# Reading a Minibinder Interface on a Putative Endonuclease

The binder covers a varied surface on its target, a putative endonuclease from Desulfovibrionaceae: a stretch of β-strand, the helices near it and a proline-rich N-terminal loop. The binder itself is a 69-residue minibinder with three helices. Every structure, contact and outcome described here is computed rather than measured.

Target sequence: MPPKPWYVYLLRCADDTLYCGISNDVPRRVETHNAGTGAKYTRSRRPVRLVASCICEDKSAALRLERHIKRLPRRKKQAALQQAAKEITPCRT

Starting binder: SARFVRDLLQDENGKAVLINTLAQARAFTARLKRMLASGKLSKRQRENYEHFIRMMEAFARMEEAALAQ

Backbone model:
């Protein structure tokens, strides 16, 4: 069976806090958050918008990266996720 | 999915996110192709990688089209 990619994603909430999660369908997940059926944390902090994501080769890799991002101070989360994403791009040899 | 991409294109922040996801899809695809070329994969793994590459390339085409509008 073909693998489906998993992503770690970062949302900015209406109160300027950040929410980190994983999904294999980030567009649908963001819509679910904004519909109020996503997570308790985001339900009261809508609208949310995607500010960064990083593709991972499987769910286990996404869970490990998610744990890493969640442990960081808020001000470091977006840059860390963006840096992880840059490490997989062609323009970073 | 098409709606999500259109919504992202409403501002510069969302456009930057879309550009980054396209770059990631291309980089990930190139990595998978290198793994295919390595000769290290079983037949089942090769079939899975080939299918996944096709899916990733289709997604990239959708993003490219949206960015070109």
């Amino acid at each position: 069976m073909p693998p489906k990619p998993w992503y770690v994603y970062l949302l900015r909430c209406a109160d300027d806090t950040l929410y980190c999660g994983i999904s294999n369908d980030v567009p649908r997940r963001v819509e679910t958050h904004n519909a109020g059926t996503g997570a308790k944390y985001t339900r009261s902090r809508r609208p949310v918008r995607l500010v960064a994501s990083c593709i991972c080769e499987d769910k286990s890799a996404a869970l490990r990266l998610e744990r890493h991002i969640k442990r960081l101070p808020r001000r470091k989360k977006q840059a860390a996720l963006q840096q992880a994403a840059k490490e997989i791009t062609p323009c970073r040899t | 999915s098409a709606r999500f991409v259109r919504d992202l294109l409403q501002d510069e922040n969302g456009k930057a996110v879309l550009i980054n996801t396209l770059a990631q899809a291309r980089a990930f695809t190139a990595r998978l192709k290198r793994m295919l070329a390595s000769g290290k994969l079983s037949k089942r793994q090769r079939e899975n990688y080939e299918h996944f590459i096709r899916m990733m390339e289709a997604f990239a085409r959708m993003e490219e089209a949206a960015l070109a509008q």

Mutations always refer to the binder. Each variant is made from the baseline, the best design so far, and compared with it.

## Q24M and A27F

In binder helix 2, Q24 hydrogen-bonds to the backbone of target S53 and I55 and packs against A85 and T89. Binder A27 also touches target T89. What happens when they become methionine and phenylalanine?

The variant comes out far behind in the prediction, with no reliable binding pose. Lost hydrogen bonds, crowding near target T89 or both could be responsible.

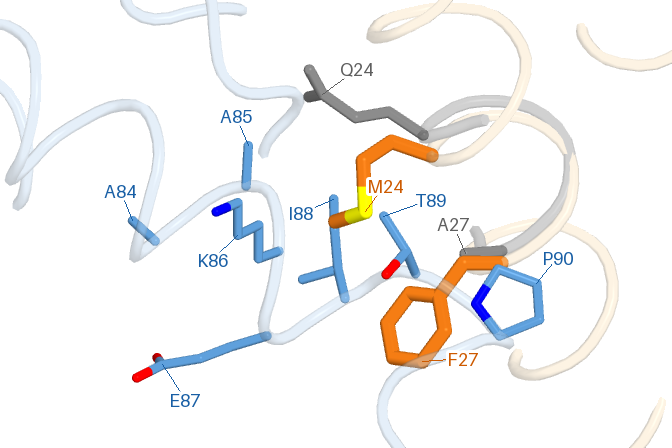
Q24M and A27F laid onto the baseline pose, with old side chains gray, new ones orange and target residues A84 to P90 blue. In every panel, a dashed line is a polar contact in that particular model; some don't hold up in repeat predictions, and the text doesn't count them.

## Q24M and F52M

Binder Q24 bonds to the target strand, while F52 in helix 3 lies against target P3, K4 and P5. How does methionine fare at both positions?

The pair is predicted to be strongly deleterious, and the binder cannot be placed with confidence. Methionine offers neither an amide nor a flat ring, so either mutation might be costly.

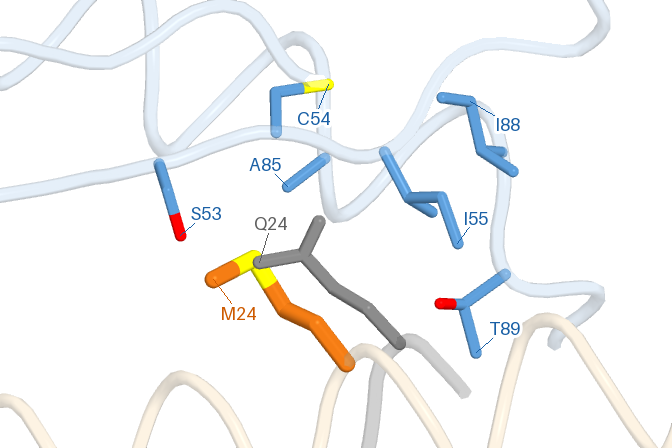
Q24M beside target S53, I55, A85 and T89.

## Q24F and R31F

Unlike Q24, which reaches the target backbone, R31 in binder helix 2 has no steady partner. What follows if both become phenylalanine?

This variant comes out far behind in the prediction and has no dependable pose. A phenyl ring cannot reproduce glutamine's hydrogen bonds, a plausible cause, although R31F may contribute too.

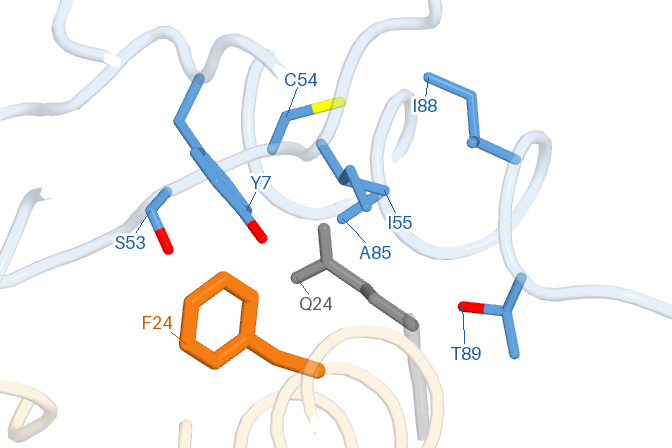
Q24F among target Y7, S53, I55 and A85.

## Q24V

What is the effect of valine alone in place of binder Q24, the partner of target S53, I55, A85 and T89?

The mutation is predicted to be very harmful, leaving the binding arrangement uncertain. This isolates position 24. Short and nonpolar, valine probably fails to satisfy the strand's backbone groups, which glutamine's amide can reach.

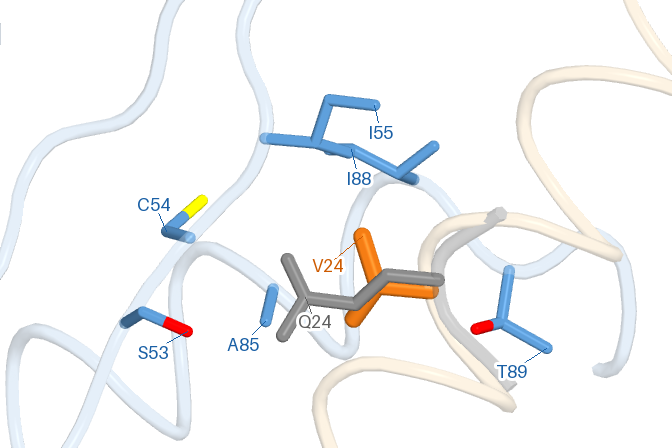
Q24V near target S53, I55, A85 and T89.

## F4V and Q24K

F4 in binder helix 1 rests on target P27 and V30, and Q24 bonds to the target strand. How do valine at 4 and lysine at 24 compare?

They come out far behind in the prediction, without a trustworthy pose. Lysine donates hydrogen bonds but cannot accept them, so it may be a poor substitute for an amide. Losing the F4 ring may also matter.

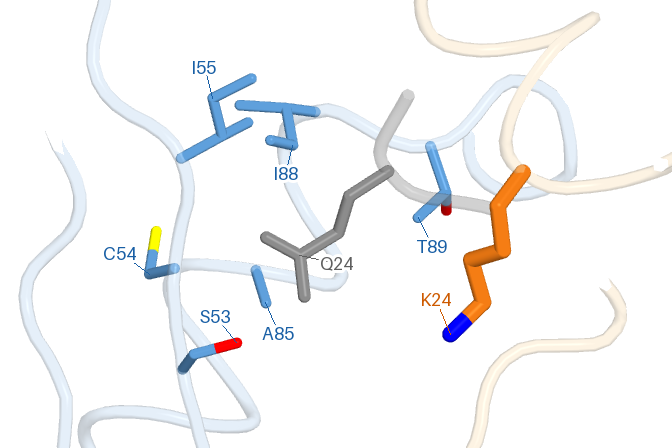
Q24K laid onto the baseline pose near target S53, I55 and A85.

## R31I

Binder R31 makes no consistent contact with the target. Does changing it to isoleucine matter?

The change is predicted to be highly deleterious, and no convincing pose emerges. The baseline's contacts do not explain this. Possibly the charge is useful, or a β-branched residue suits this helix poorly.

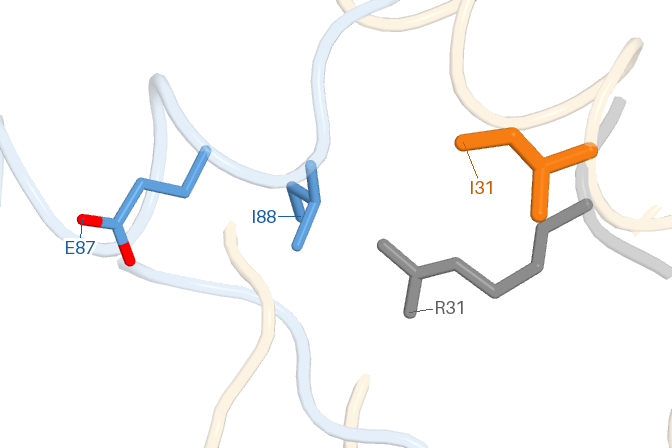
R31I laid onto the baseline pose near target E87 and I88.

## V17F

V17 in binder helix 2 sits against L50 and V51 of the target strand. What does phenylalanine do here?

It comes out behind in the prediction, and the binder's placement becomes uncertain. Both residues are hydrophobic, so the likely difficulty is the ring's size or shape.

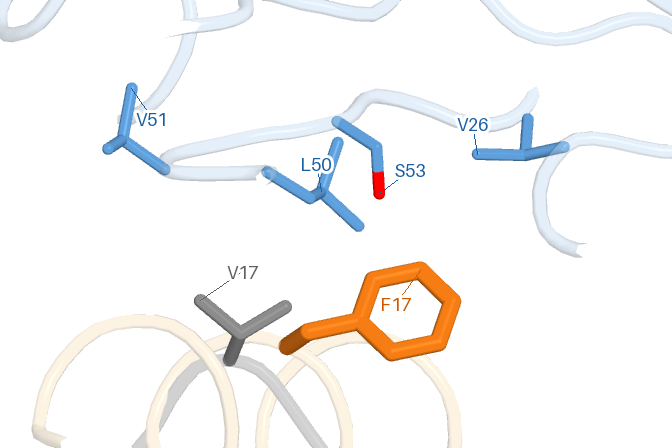
V17F laid onto the baseline pose beside target V26, L50, V51 and S53.

## R3N and A27G

R3 in binder helix 1 lacks a steady partner, while A27 touches target T89. What comes of asparagine and glycine in their places?

The pair is predicted to be about neutral, and the starting design remains the baseline. N3 has no steady contact, G27 only grazes target T89, and binder R31 gains a salt bridge with target E57. That gain may offset the reduced packing.

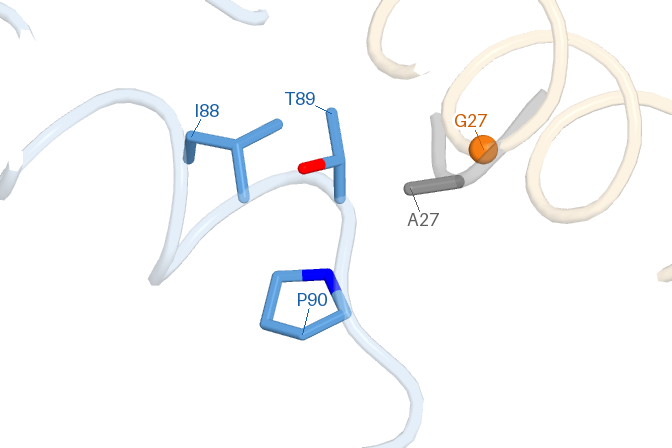
A27G next to target I88, T89 and P90.

## N20S and N48L

N20 in binder helix 2 has no regular target contact, and N48 in helix 3 lies against target P2. How does the design fare with serine at 20 and leucine at 48?

It comes out far ahead in the prediction and becomes the baseline. S20 brushes target S53 and A85, while L48 keeps the contact with target P2. Binder F4, Q24 and F28 gain packing against target L50, I55 and P5, respectively. Binder F28, H51 and M56 lose theirs with target E57, P2 and I55.

Leucine may suit the nonpolar proline ring better, and the smaller serine may let helix 2 settle closer. Their contributions cannot be separated.

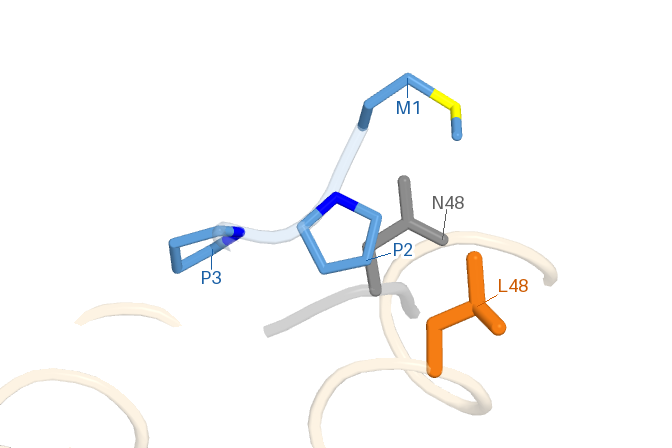
N48L beside target M1, P2 and P3.

## Y49A

In the new baseline, Y49 of binder helix 3 covers target P2 and P3. What if it is trimmed to alanine?

The mutation is predicted to be very harmful, with no reliable pose. In this background, the ring probably helps hold the target's proline-rich loop.

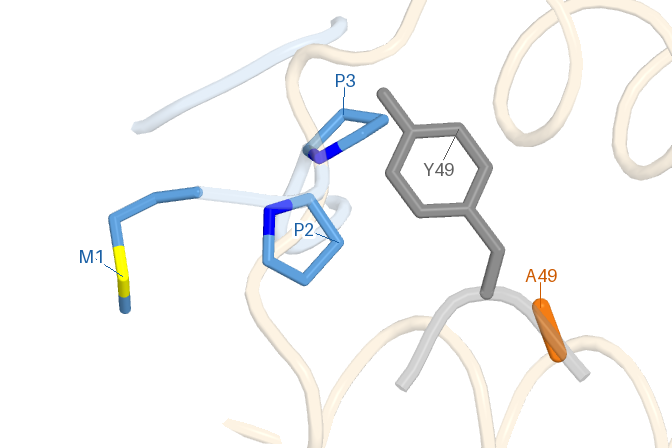
Y49A laid onto the baseline pose near target M1, P2 and P3.

## Y49A and E63Y

Binder Y49, on target P2 and P3, again becomes alanine. What happens if E63, a helix 3 residue without a steady partner, also becomes tyrosine?

Together they are predicted to be beneficial, and both enter the baseline. A49 touches target P2, while Y63 only skims P27. Binder S1 and T21 gain hydrogen bonds to target E31 and S53, and binder L8 meets target L50.

Comparison with Y49A alone credits the recovery to E63Y, although its faint contact hardly explains the effect. Removing a charge or subtly reseating the helices might be involved.

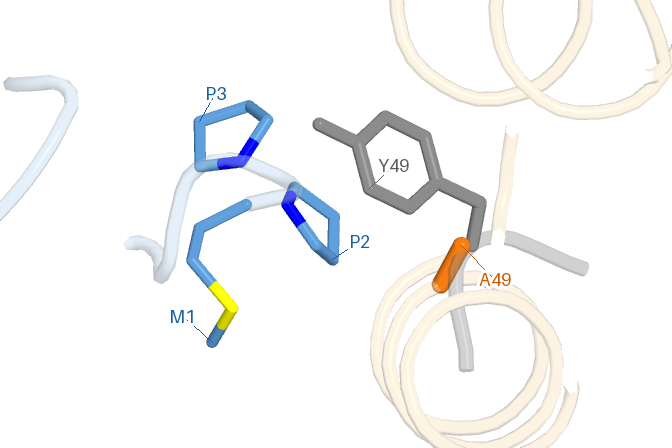
Y49A in the double mutant, with target M1, P2 and P3.

## T21A

T21 in binder helix 2 now hydrogen-bonds to target S53. How does alanine, which has no hydroxyl, compare?

Alanine comes out ahead in the prediction and joins the baseline. It makes no steady target contact, so the benefit may be indirect. Alanine favors helices more than threonine does, and a hydrogen bond can be worth little when water could supply one instead.

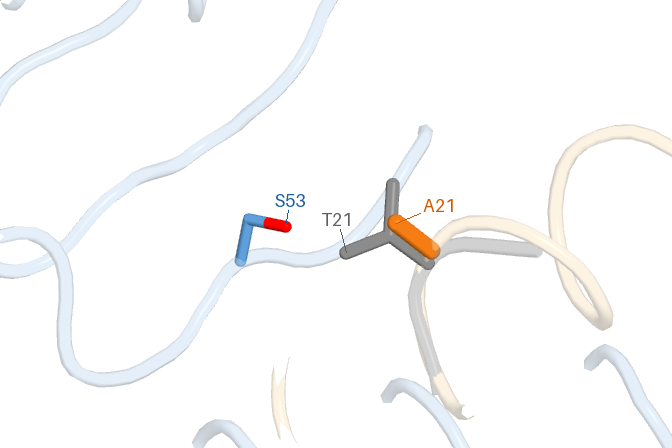
T21A beside target S53.

## F28Y and M62A

F28 in binder helix 2 nestles among target P3, P5 and I55, and M62 in helix 3 touches target P27. What do tyrosine at 28 and alanine at 62 bring?

The combination is predicted to be strongly deleterious. Y28 hydrogen-bonds to the backbone of target P3 and still meets P5 and I55, while binder Q24 adds packing against target C54 and I55. However, binder R31 and L32 lose target P3, and binder F59 and A62 no longer hold target P27. The lost packing may outweigh the gains, with either mutation potentially responsible.

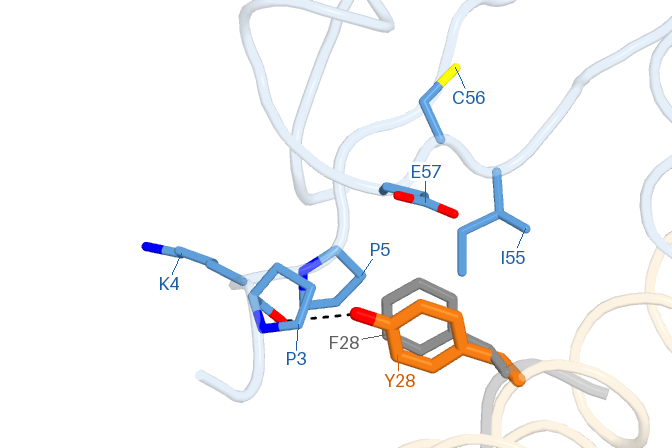
F28Y among target P3, P5, I55 and E57.

## R3Y and A27I

Binder R3 lightly touches target E31, and binder A27 faces target T89. What is the result of tyrosine and isoleucine at these positions?

The variant comes out far behind in the prediction and cannot be placed reliably. Together with the A27F and A27G variants, this suggests limited room at position 27, though each carries a second mutation.

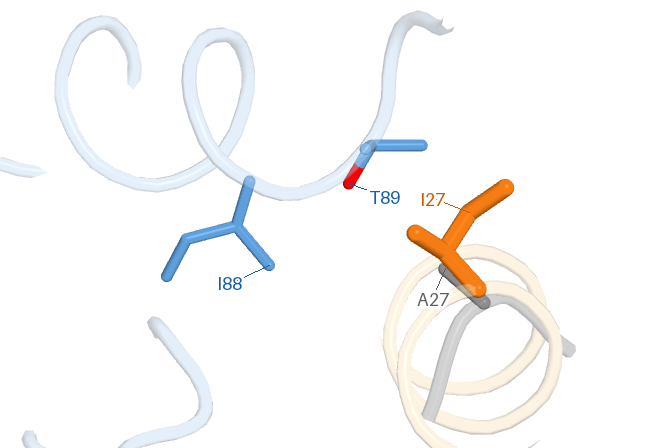
A27I beside target I88 and T89.

## F52N and L67E

Binder F52 spans target P3, K4 and P5, whereas L67, late in helix 3, has no steady partner. How do asparagine at 52 and glutamate at 67 fare?

They are predicted to be harmful. N52 retains only target P5. Binder Q24 gains packing against target I55, but binder S1 loses its bond to target E31, and binder D11 and A49 lose packing with target R49 and P2. A small amide probably covers the loop less well than a ring, though L67E may share the blame.

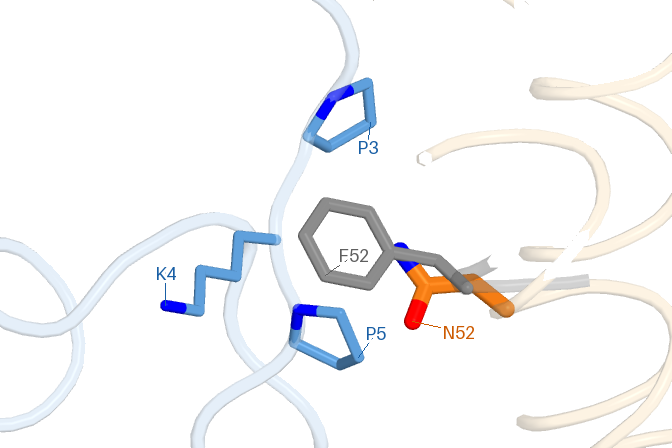
F52N against target P3, K4 and P5.

## F28M and M35K

In binder helix 2, F28 contacts target P3, P5 and I55, and M35 contacts target P2 and P3. What happens with methionine at 28 and lysine at 35?

In the prediction, this pair comes out far behind. The pose shifts, M28 meets target I55 and E57, and K35 has no steady partner. Packing grows around target I55, while binder S1 loses its bond to target E31 and binder D11 and Q24 lose packing with target R49 and I88. Both mutated positions release the prolines, which likely accounts for much of the cost.

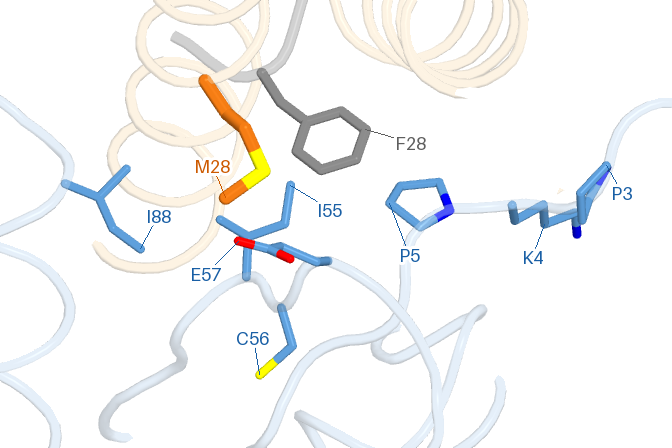
F28M among target P3, P5, I55 and E57.

## A23G and Y63F

A23 in binder helix 2 rests against target T89, and binder Y63 just reaches target P27. What does removing a methyl from one and a hydroxyl from the other do?

These small deletions are predicted to be very harmful, leaving no dependable pose. Glycine may loosen the helix as well as losing a contact, but a role for the tyrosine hydroxyl cannot be excluded.

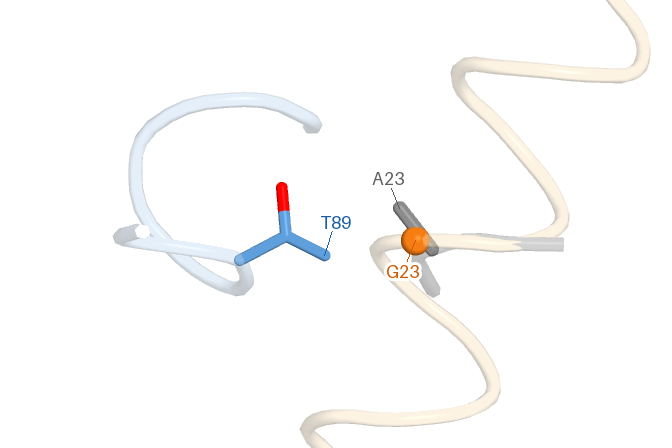
A23G laid onto the baseline pose beside target T89.

## F4I and F52N

Binder F4 lies against target P27, V30 and L50, with a backbone hydrogen bond to E31. Binder F52 covers target P3 to P5. What follows when these rings become isoleucine and asparagine?

The variant comes out far behind in the prediction. It adopts a different pose, where I4 merely grazes target I55 and N52 grazes target L50. The two rings probably help orient the binder by holding separate patches.

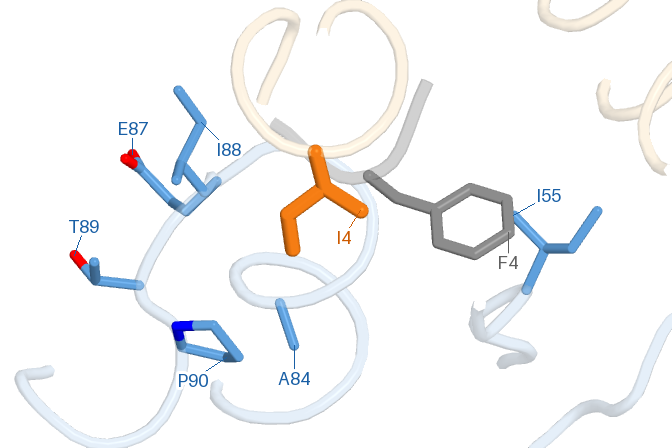
F4I with the baseline binder laid onto the variant's pose, near target I55, A84, I88 and T89.

## F4L and V17P

Binder F4 contacts target P27, V30, E31 and L50, while binder V17 contacts target L50 and V51. How do leucine at 4 and proline at 17 compare?

The pair is predicted to be severely deleterious. P17 keeps valine's partners, but L4 has no steady contact. Binder S1 and A23 lose target E31 and T89, binder F59 trades target P27 for Y7, and binder M56 and Y63 gain packing against target I55 and P27. Leucine may fill the ring's site poorly, and proline may strain helix 2.

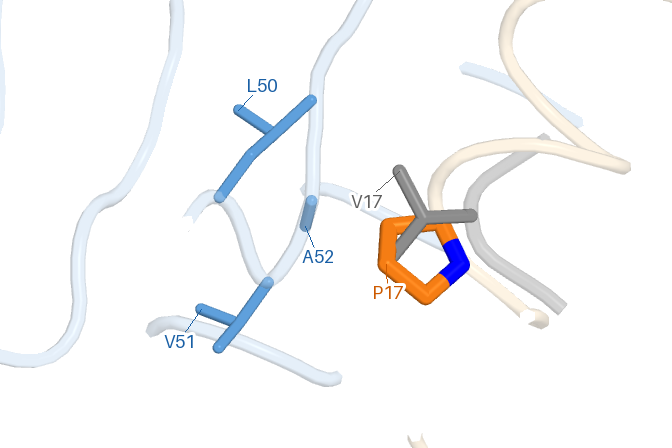
V17P beside target L50, V51 and A52.

## The resulting design

The best design overall is the T21A variant, which also carries N20S, N48L, Y49A and E63Y. It comes out far ahead of the start in the prediction, and its interface is modelled with confidence.

Final binder: SARFVRDLLQDENGKAVLISALAQARAFTARLKRMLASGKLSKRQRELAEHFIRMMEAFARMYEAALAQ

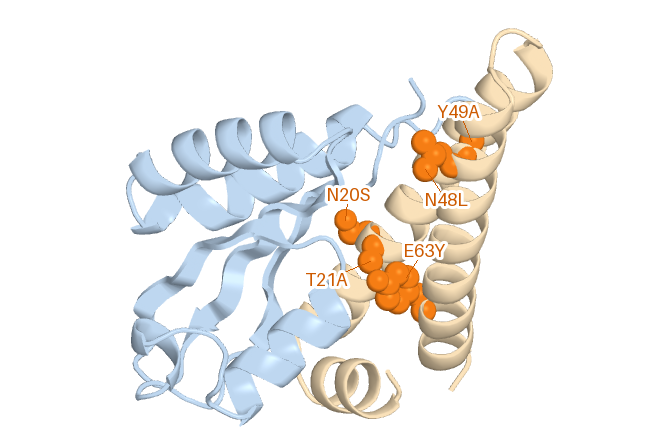
The final complex, with the target pale blue, the binder pale orange and side chains that differ from the start as orange spheres.

## What this target wants from a binder

The predictions favor a polar anchor amid broad nonpolar packing. The anchor is binder Q24, whose amide bonds to the backbone of target S53 and I55. Every variant replacing it falls far behind. Nearby, the predictions favor compact binder side chains: valine at 17 against target L50 and V51, serine at 20, and alanine at 21, 23 and 27. Of these, only positions 17 and 21 are tested alone.

Binder rings appear to carry the flanking patches, with F4 on target P27, V30 and L50, and F28 and F52 on the proline-rich loop, although this evidence comes from paired mutations. Binder L32, M35 and L48 offer nonpolar side chains near that loop, and F59 and M62 cover target P27. Arginine is favored at binder position 31, where it pairs with target E57 in the final model, and alanine at 49 is favored only alongside E63Y.

The predictions argue against removing the amide at 24, adding bulk at 17 or 27, and giving up packing on the target's prolines. They also caution against judging a design by hydrogen bonds alone, since a variant can gain one and fall behind, or lose one and come out ahead.